Substitutions in a nanobody designed against Rpo6

The target is DNA-directed RNA polymerase subunit Rpo6: MGPPKLTRFERARIVGARALQIAMGAPILIKPSKIPTNPIDIAIEELKRGVLPITIRRTLPDGVTYQDIPIKWLL

The starting nanobody, numbered sequentially along its chain, is: QVQLVESGGGSAQPGGSLRLSCAVSGSTSGILDVGWFRQAPGKQRELVARINGFIPEINYADSVKGRFTISRDNGWNTVYLQSNSLKPEDSAVYYCNVGRFLLRGNLIQDYWGQGTQVTVSS

The two are predicted to dock like this:
């Protein structure tokens, strides 16, 4: 159900969620050689590298039925 | 659970204005963003405007820039879409959508309202 890849809006949400985790002190999941220091740019790079253990819930148009999908399946 | 109730839809003349409201209730901890989407008959649902709660970022569709303004009350109790200079192509069902992040399950949730119809006469 739903598109086979993350939508542009889902990607923005994932970046926001991860940036929040990083701002709260979560360990960074990529090895910096020359990464930005702000949580948003770190989260963007982590998403690009497919290392985030985040699940998204996609709710069908009926507003009740949903699927929980690990984001790695939608990269 | 998050519950969303849209209001403020209706009929308008070209050049008119409508103010849409999305009342957000229930478990509001962890809200990442709230957005307005719209879907016209025969078209795919598209983003109109989104306000991010963590990153101070507001995004608009190119088709509404300068005409529509998204805003919120303190906290996430109500999110508004002030829709000015309305055009017939703005006619659609408008949906409120909330992204919420649950830390305990590393889960991003997606909640939709039931929608409110906006009709701009041609």
């Amino acid at each position: 159900m739903g598109p086979p890849k993350l939508t542009r809006f889902e990607r923005a949400r994932i970046v926001g969620a991860r940036a929040l985790q990083i701002a709260m002190g979560a360990p960074i999941l990529i090895k910096p050689s020359k990464i930005p220091t702000n949580p948003i740019d770190i989260a963007i790079e982590e998403l690009k590298r497919g290392v985030l253990p985040i699940t998204i819930r996609r709710t069908l148009p009926d507003g009740v039925t949903y699927q929980d999908i690990p984001i790695k399946w939608l990269l | 659970q998050v519950q969303l109730v849209e209001s403020g839809g209706g009929s308008a003349q070209p050049g008119g204005s409508l103010r849409l409201s999305c009342a957000v209730s229930g478990s509001t901890s962890g809200i990442l963003d709230v957005g307005w989407f719209r879907q016209a008959p025969g078209k795919q649902r598209e983003l109109v405007a989104r306000i991010n709660g963590f990153i101070p970022e507001i995004n608009y569709a190119d088709s509404v820039k300068g005409r529509f303004t998204i805003s919120r009350d303190n906290g996430w109790n109500t999110v508004y879409l002030q829709s000015n200079s309305l055009k017939p192509e703005d006619s659609a069902v408008y949906y409120c959508n909330v992204g919420r992040f649950l830390l305990r399950g590393n889960l991003i949730q997606d909640y939709w309202g039931q929608g409110t119809q906006v009709t701009v006469s041609s």

All structures and effects described here come from a structural model and remain unverified predictions.

1. What does D33H do in the nanobody's CDR1? It ranks worse than the starting design, which remains the parent sequence. Asp33 forms a salt bridge with Arg13 on a target helix. Histidine rests against target Phe9 and Arg13 but makes no such bridge, and the binder's Asn97 also loses its hydrogen bond to Arg13. Packing apparently cannot replace a negative charge here.

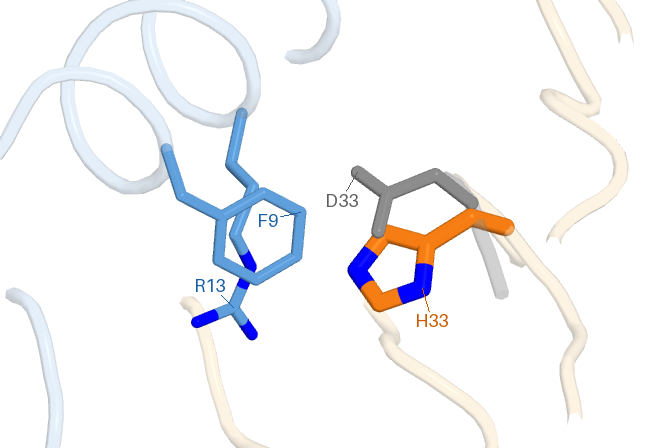
D33H near target Phe9 and Arg13, with the old side chain in gray, the new one in orange and target residues in blue. In every panel, a dashed line is a polar contact in that particular model; the text goes by what most predictions agree on, which may be fewer bonds.

2. How does R50L+G99E+N106I, spanning CDR2 and CDR3, fare? It ranks far worse, and the model cannot place it reliably. In the parent sequence, Arg50 and Gly99 only graze target Ala12 and Arg13, respectively. The side chain of Asn106 hydrogen-bonds to target Gln21 and the backbone of target Pro53, which isoleucine cannot do, but this round cannot assign blame to any single substitution.

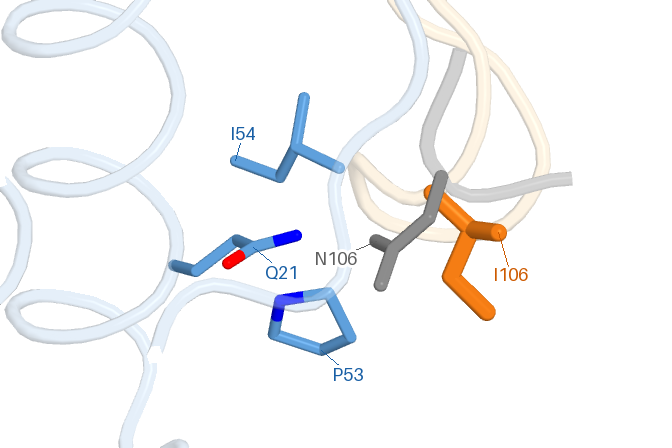
N106I with target Gln21, Pro53 and Ile54.

3. What happens with F54L in CDR2? The ranking is essentially unchanged, so Phe54 stays. Its ring lies against target Ala19, Leu20 and Ala23, while leucine covers target Gly16, Ala19 and Leu20. This nonpolar face of the helix seems content with either hydrophobic side chain.

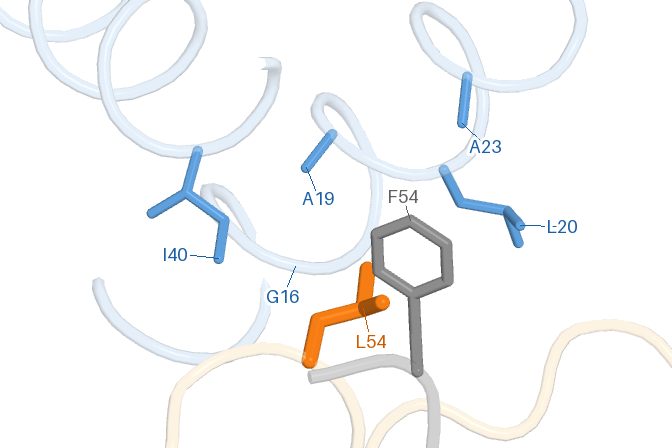
F54L with target Gly16, Ala19, Leu20 and Ala23.

4. What follows from F101G+L107F+I108V in CDR3? A large predicted loss follows, with no dependable binding pose. Phe101 normally covers target Ala17 and Gln21, and Leu107 lies along the target strand from Thr55 to Arg57. Ile108 pairs its backbone with that strand while its side chain reaches target Arg13, Ile14, Ala17, Ile54 and Ile56. Glycine and valine remove nonpolar surface and phenylalanine adds bulk, so any of them could be responsible.

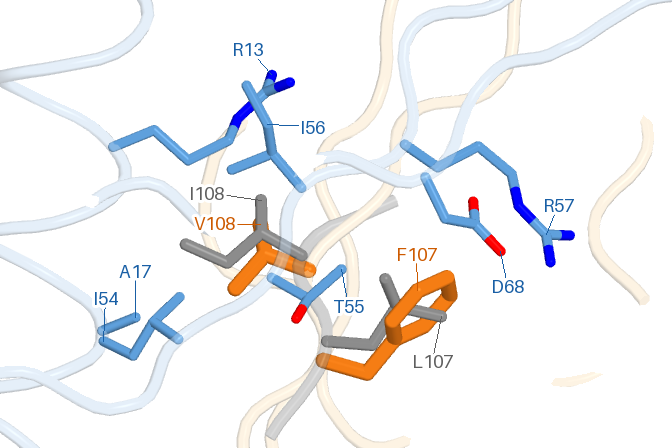
I108V and L107F with target Arg13, Ala17 and Ile54 through Arg57.

5. And I108W on its own? Predicted binding is much weaker, and the complex has no trustworthy arrangement. Ile108 fits between the target's helix and strand. Tryptophan is hydrophobic too, but its broad, rigid rings are probably too large for that space and may disrupt the backbone pairing with target Thr55 and Arg57.

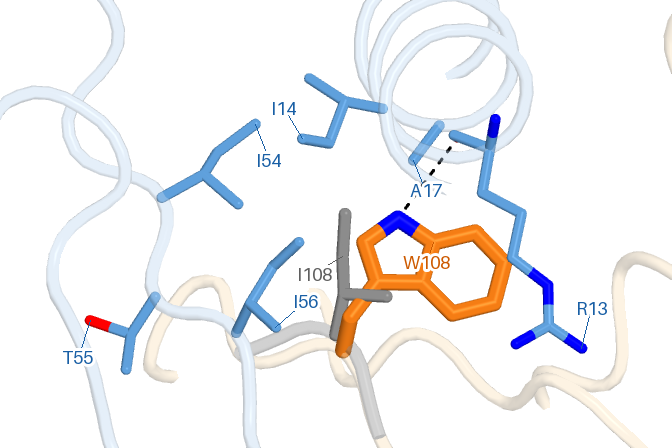
I108W with target Arg13, Ile14, Ala17, Ile54 and Ile56.

6. Where does D33E+I55T+N97G, which touches every CDR, stand? It ranks far below the parent sequence and yields no convincing pose. Asp33 and Asn97 both hold target Arg13, while Ile55 touches target Ile40. Glutamate keeps the charge but lengthens its reach, glycine removes a hydrogen-bonding side chain, and threonine is smaller and more polar than isoleucine. Their effects cannot be separated here.

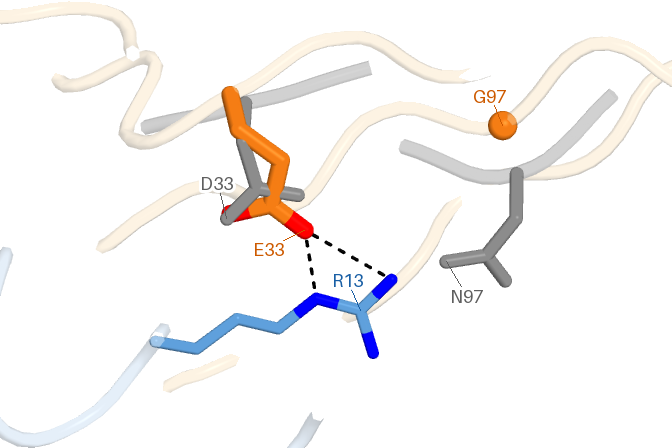
D33E and N97G with target Arg13.

7. What is the effect of Q109I in CDR3? It is expected to enhance affinity, and the variant becomes the parent sequence. Both glutamine and isoleucine lie against target Arg57, so the contacts alone do not explain the gain. Isoleucine may suit the nonpolar stem of the arginine, or its branched shape may favor the extended backbone that pairs with the target strand.

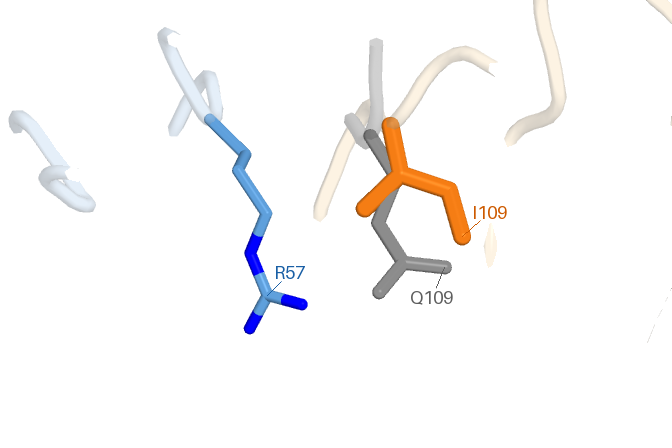
Q109I with target Arg57.

8. How does the design respond to I55Y in CDR2? It ranks far worse, so Ile55 is retained. Isoleucine contacts target Ile40, whereas tyrosine meets target Leu75 in a shifted pose. The binder's Leu32 loses contact with target Arg13, and its Arg50 with target Phe9. The larger, polar-tipped ring probably does not fit the original arrangement.

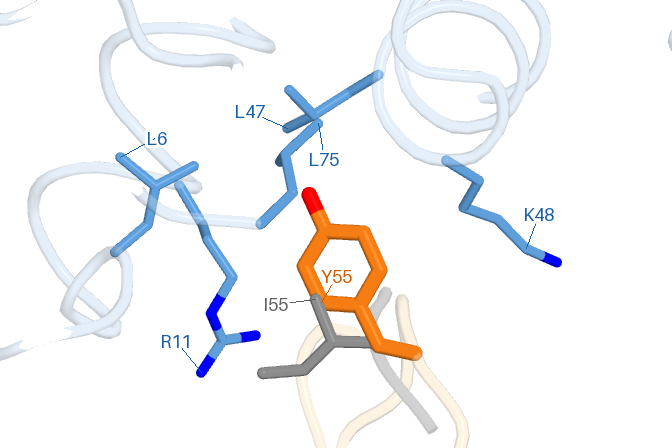
I55Y with target Leu6, Arg11, Leu47, Lys48 and Leu75, the old binder being laid onto the new pose.

9. What about D33F in CDR1? The predicted loss is large, and no reliable pose emerges. Asp33 both touches target Arg13 and pairs with its charge. An aromatic ring can stack against arginine in principle, but here, as with histidine, it appears a poor replacement for the small acid.

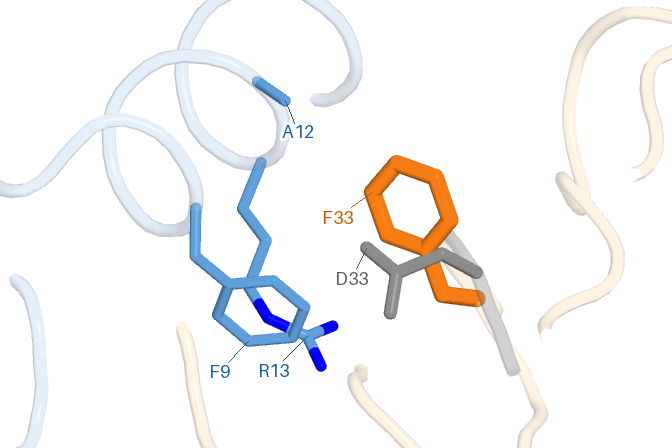
D33F with target Phe9, Ala12 and Arg13.

10. What comes of N97V in CDR3? This substitution is expected to reduce affinity sharply, leaving the nanobody's placement uncertain. Asn97 hydrogen-bonds to target Arg13, and valine, though similar in size, has no side-chain acceptor. The result suggests that this arginine needs a polar partner here in addition to the binder's Asp33.

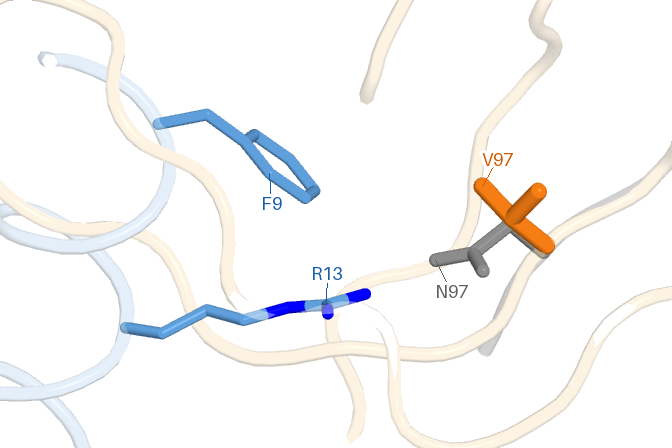
N97V with target Phe9 and Arg13, the variant being laid onto the earlier design's pose.

11. How does F101L+G105R+N106A in CDR3 compare? It ranks better, and all three substitutions enter the parent sequence. Leu101 keeps the contacts of phenylalanine with target Ala17 and Gln21 and adds target Leu20. Where Gly105 had no lasting contact, arginine forms a salt bridge with target Asp68, although it also approaches the positive target Arg57. Ala106 gives up the hydrogen bond to target Gln21 but preserves backbone pairing with target Thr55.

Elsewhere in the binder, Asn52 gains a hydrogen bond to the backbone of target Ala12, Ile55 trades target Ile40 for Ala12 and Val15, and Leu103 leaves target Met24. A better fit along the helix may contribute, but no single substitution can be credited.

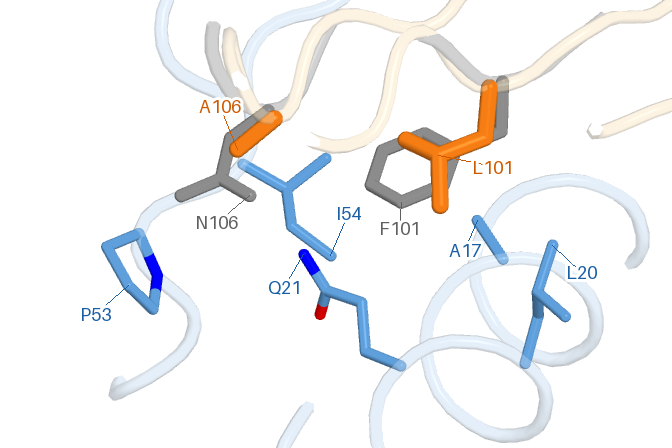
N106A and F101L with target Ala17, Leu20, Gln21, Pro53 and Ile54.

12. What does L103Y+A106N+I109Q, also in CDR3, produce? Predicted binding is weaker, and the parent sequence stands. Tyr103 contacts target Leu20, whereas leucine touched target Gln21. Asn106 restores hydrogen bonds to target Gln21 and the Pro53 backbone, and Gln109 makes one to target Arg57. However, the binder's Asn52, Phe54 and Leu101 lose contacts with target Ala12, Gly16 and Leu20, respectively. Undoing the favorable Q109I may account for part of the loss, and added hydrogen bonds evidently do not guarantee a better design.

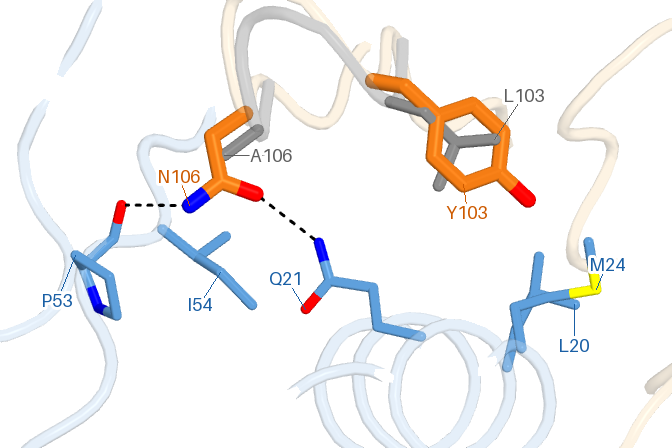
A106N and L103Y with target Leu20, Gln21, Met24, Pro53 and Ile54.

13. Where does D110E in CDR3 leave the design? It ranks about the same, and Asp110 is kept. Either acid forms a salt bridge with target Arg13, so there seems to be room for the longer side chain. The binder's Asn52 and Ile55 lose contact with target Ala12, and Ile55 regains target Ile40, with little net effect.

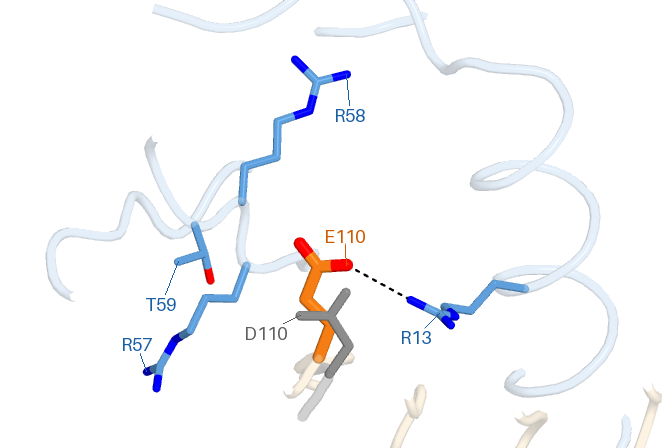
D110E with target Arg13, Arg57, Arg58 and Thr59.

14. What does the model make of D33W in CDR1? It ranks far worse and cannot be positioned with confidence. Tryptophan removes the salt bridge to target Arg13 and introduces considerable bulk. Histidine, phenylalanine and tryptophan have each now lost to aspartate, which points to a need for a compact, negatively charged residue.

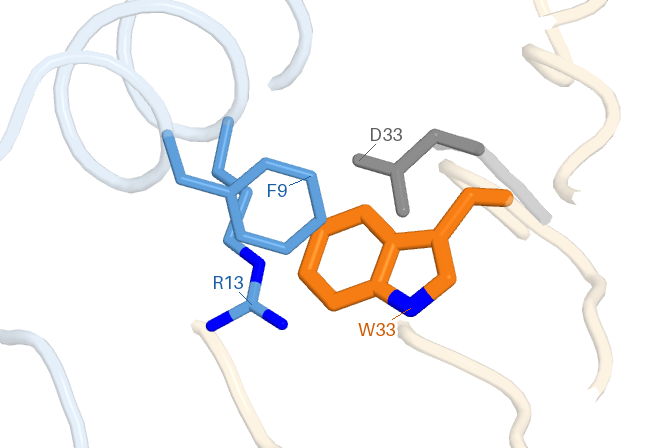
D33W with target Phe9 and Arg13.

15. What results from L107N in CDR3? The outcome is a large predicted loss, so Leu107 stays. Leucine spreads across target Thr55, Ile56, Arg57 and Asp68, while asparagine merely brushes Thr55. The binder's Phe37 and Arg50 also separate from target Phe9, and new contacts with target Gly16, Ile40 and Pro61 do not compensate. Nonpolar cover over the strand likely helps seat the whole nanobody.

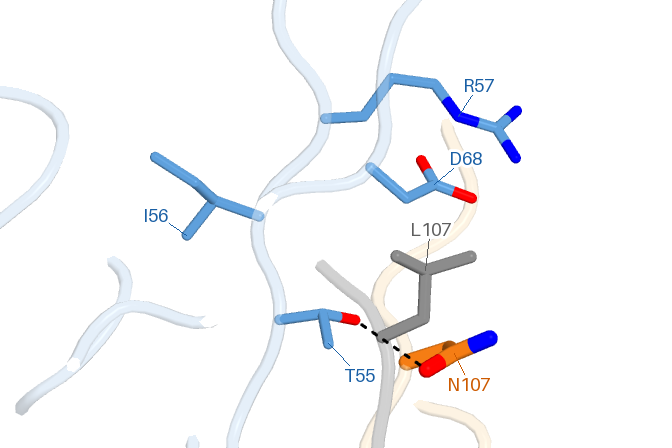
L107N with target Thr55, Ile56, Arg57 and Asp68.

16. How does R50G in CDR2 turn out? Predicted binding is stronger, making this the new parent sequence. Arg50 rests on target Phe9, which glycine hardly reaches. The binder's Asp33 now packs against target Phe9 and Arg13, and framework Arg45 meets target Pro61. In exchange, binder Leu101 leaves target Gln21, Leu107 leaves target Ile56, and Asp110 loses its salt bridge to target Arg13. Removing a long, positive side chain near an arginine-rich helix may relieve crowding or repulsion.

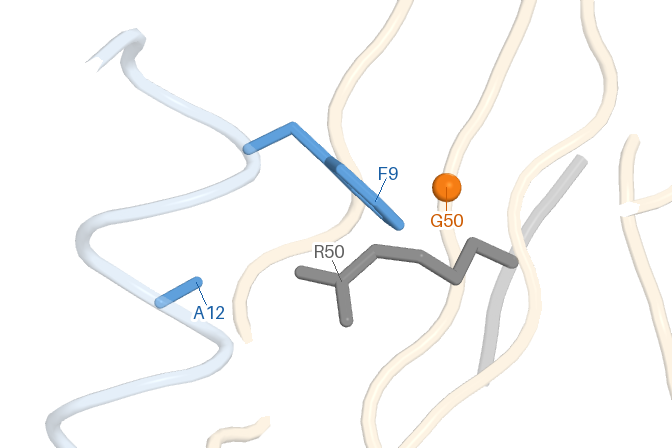
R50G with target Phe9 and Ala12.

17. What is the consequence of D110R in CDR3? It is expected to reduce affinity greatly, with no credible pose, and is not adopted. In the current parent sequence, Asp110 lies against target Thr59 and hydrogen-bonds to its side chain and backbone. Arginine is a donor rather than an acceptor, and it brings positive charge toward target Arg13, Arg57 and Arg58. Since glutamate was tolerated earlier, charge probably matters more than exact length.

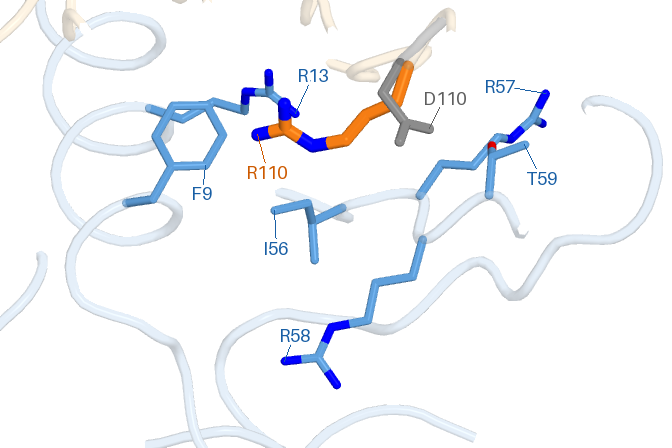
D110R with target Arg13, Arg57, Arg58 and Thr59, the variant being laid onto the earlier design's pose.

18. And what of V34I in CDR1? The ranking scarcely moves, so Val34 remains. Both residues have only marginal contact with target Phe9, and the extra carbon seems to find nothing useful to cover.

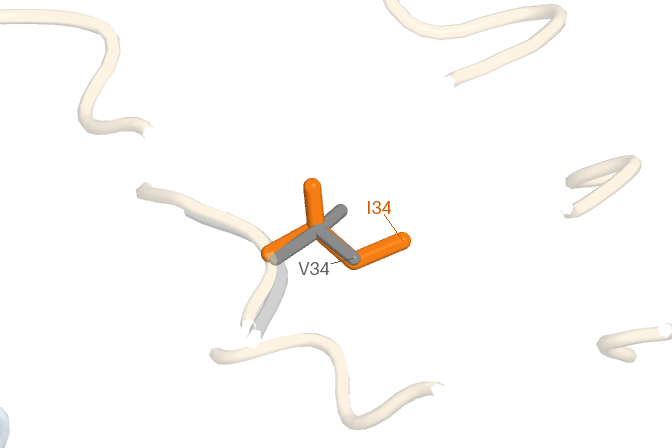
V34I, with no target residue close enough to be drawn.

The best design is that of round 16, carrying R50G+F101L+G105R+N106A+Q109I. It ranks far better than the start, and its interface is predicted with confidence.

Its sequence is: QVQLVESGGGSAQPGGSLRLSCAVSGSTSGILDVGWFRQAPGKQRELVAGINGFIPEINYADSVKGRFTISRDNGWNTVYLQSNSLKPEDSAVYYCNVGRLLLRRALIIDYWGQGTQVTVSS

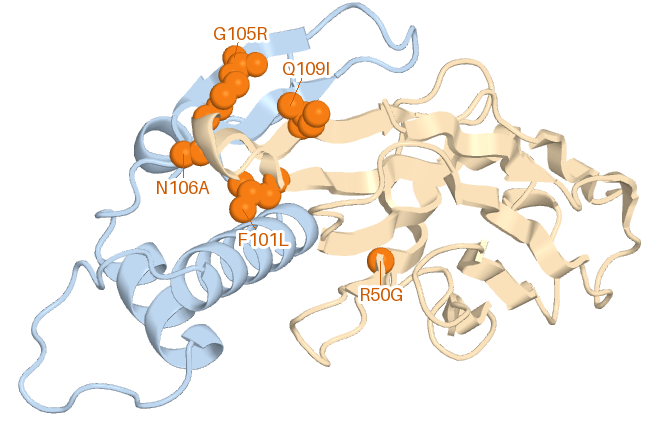
The whole final complex, with the target in pale blue, the binder in pale orange and side chains that differ from the start as orange spheres.

What, then, does Rpo6 want from a binder? The predictions favor polar partners for target Arg13: aspartate at binder position 33 and asparagine at 97. They also favor an acid at binder position 110, which ends up holding target Thr59. CDR3 should pair its backbone with target Thr55 and Arg57 through positions 106 and 108, with Ile108 fitted between helix and strand and Leu107 and Ile109 covering the strand.

Along the target helix from Ala12 to Met24, the modelled interface relies on hydrophobic binder residues: phenylalanine or leucine at 54, isoleucine at 55, and leucine at 101 and 103. Framework Phe37 and Leu47 cover target Phe9, beside which glycine is preferred to arginine at binder position 50. The case for binder Arg105 is less certain, since it was never tested alone and its salt bridge is absent from the final model. In the binder, the predictions argue against aromatic rings at 33, tyrosine at 55, valine at 97, asparagine at 107, tryptophan at 108 and positive charge at 110.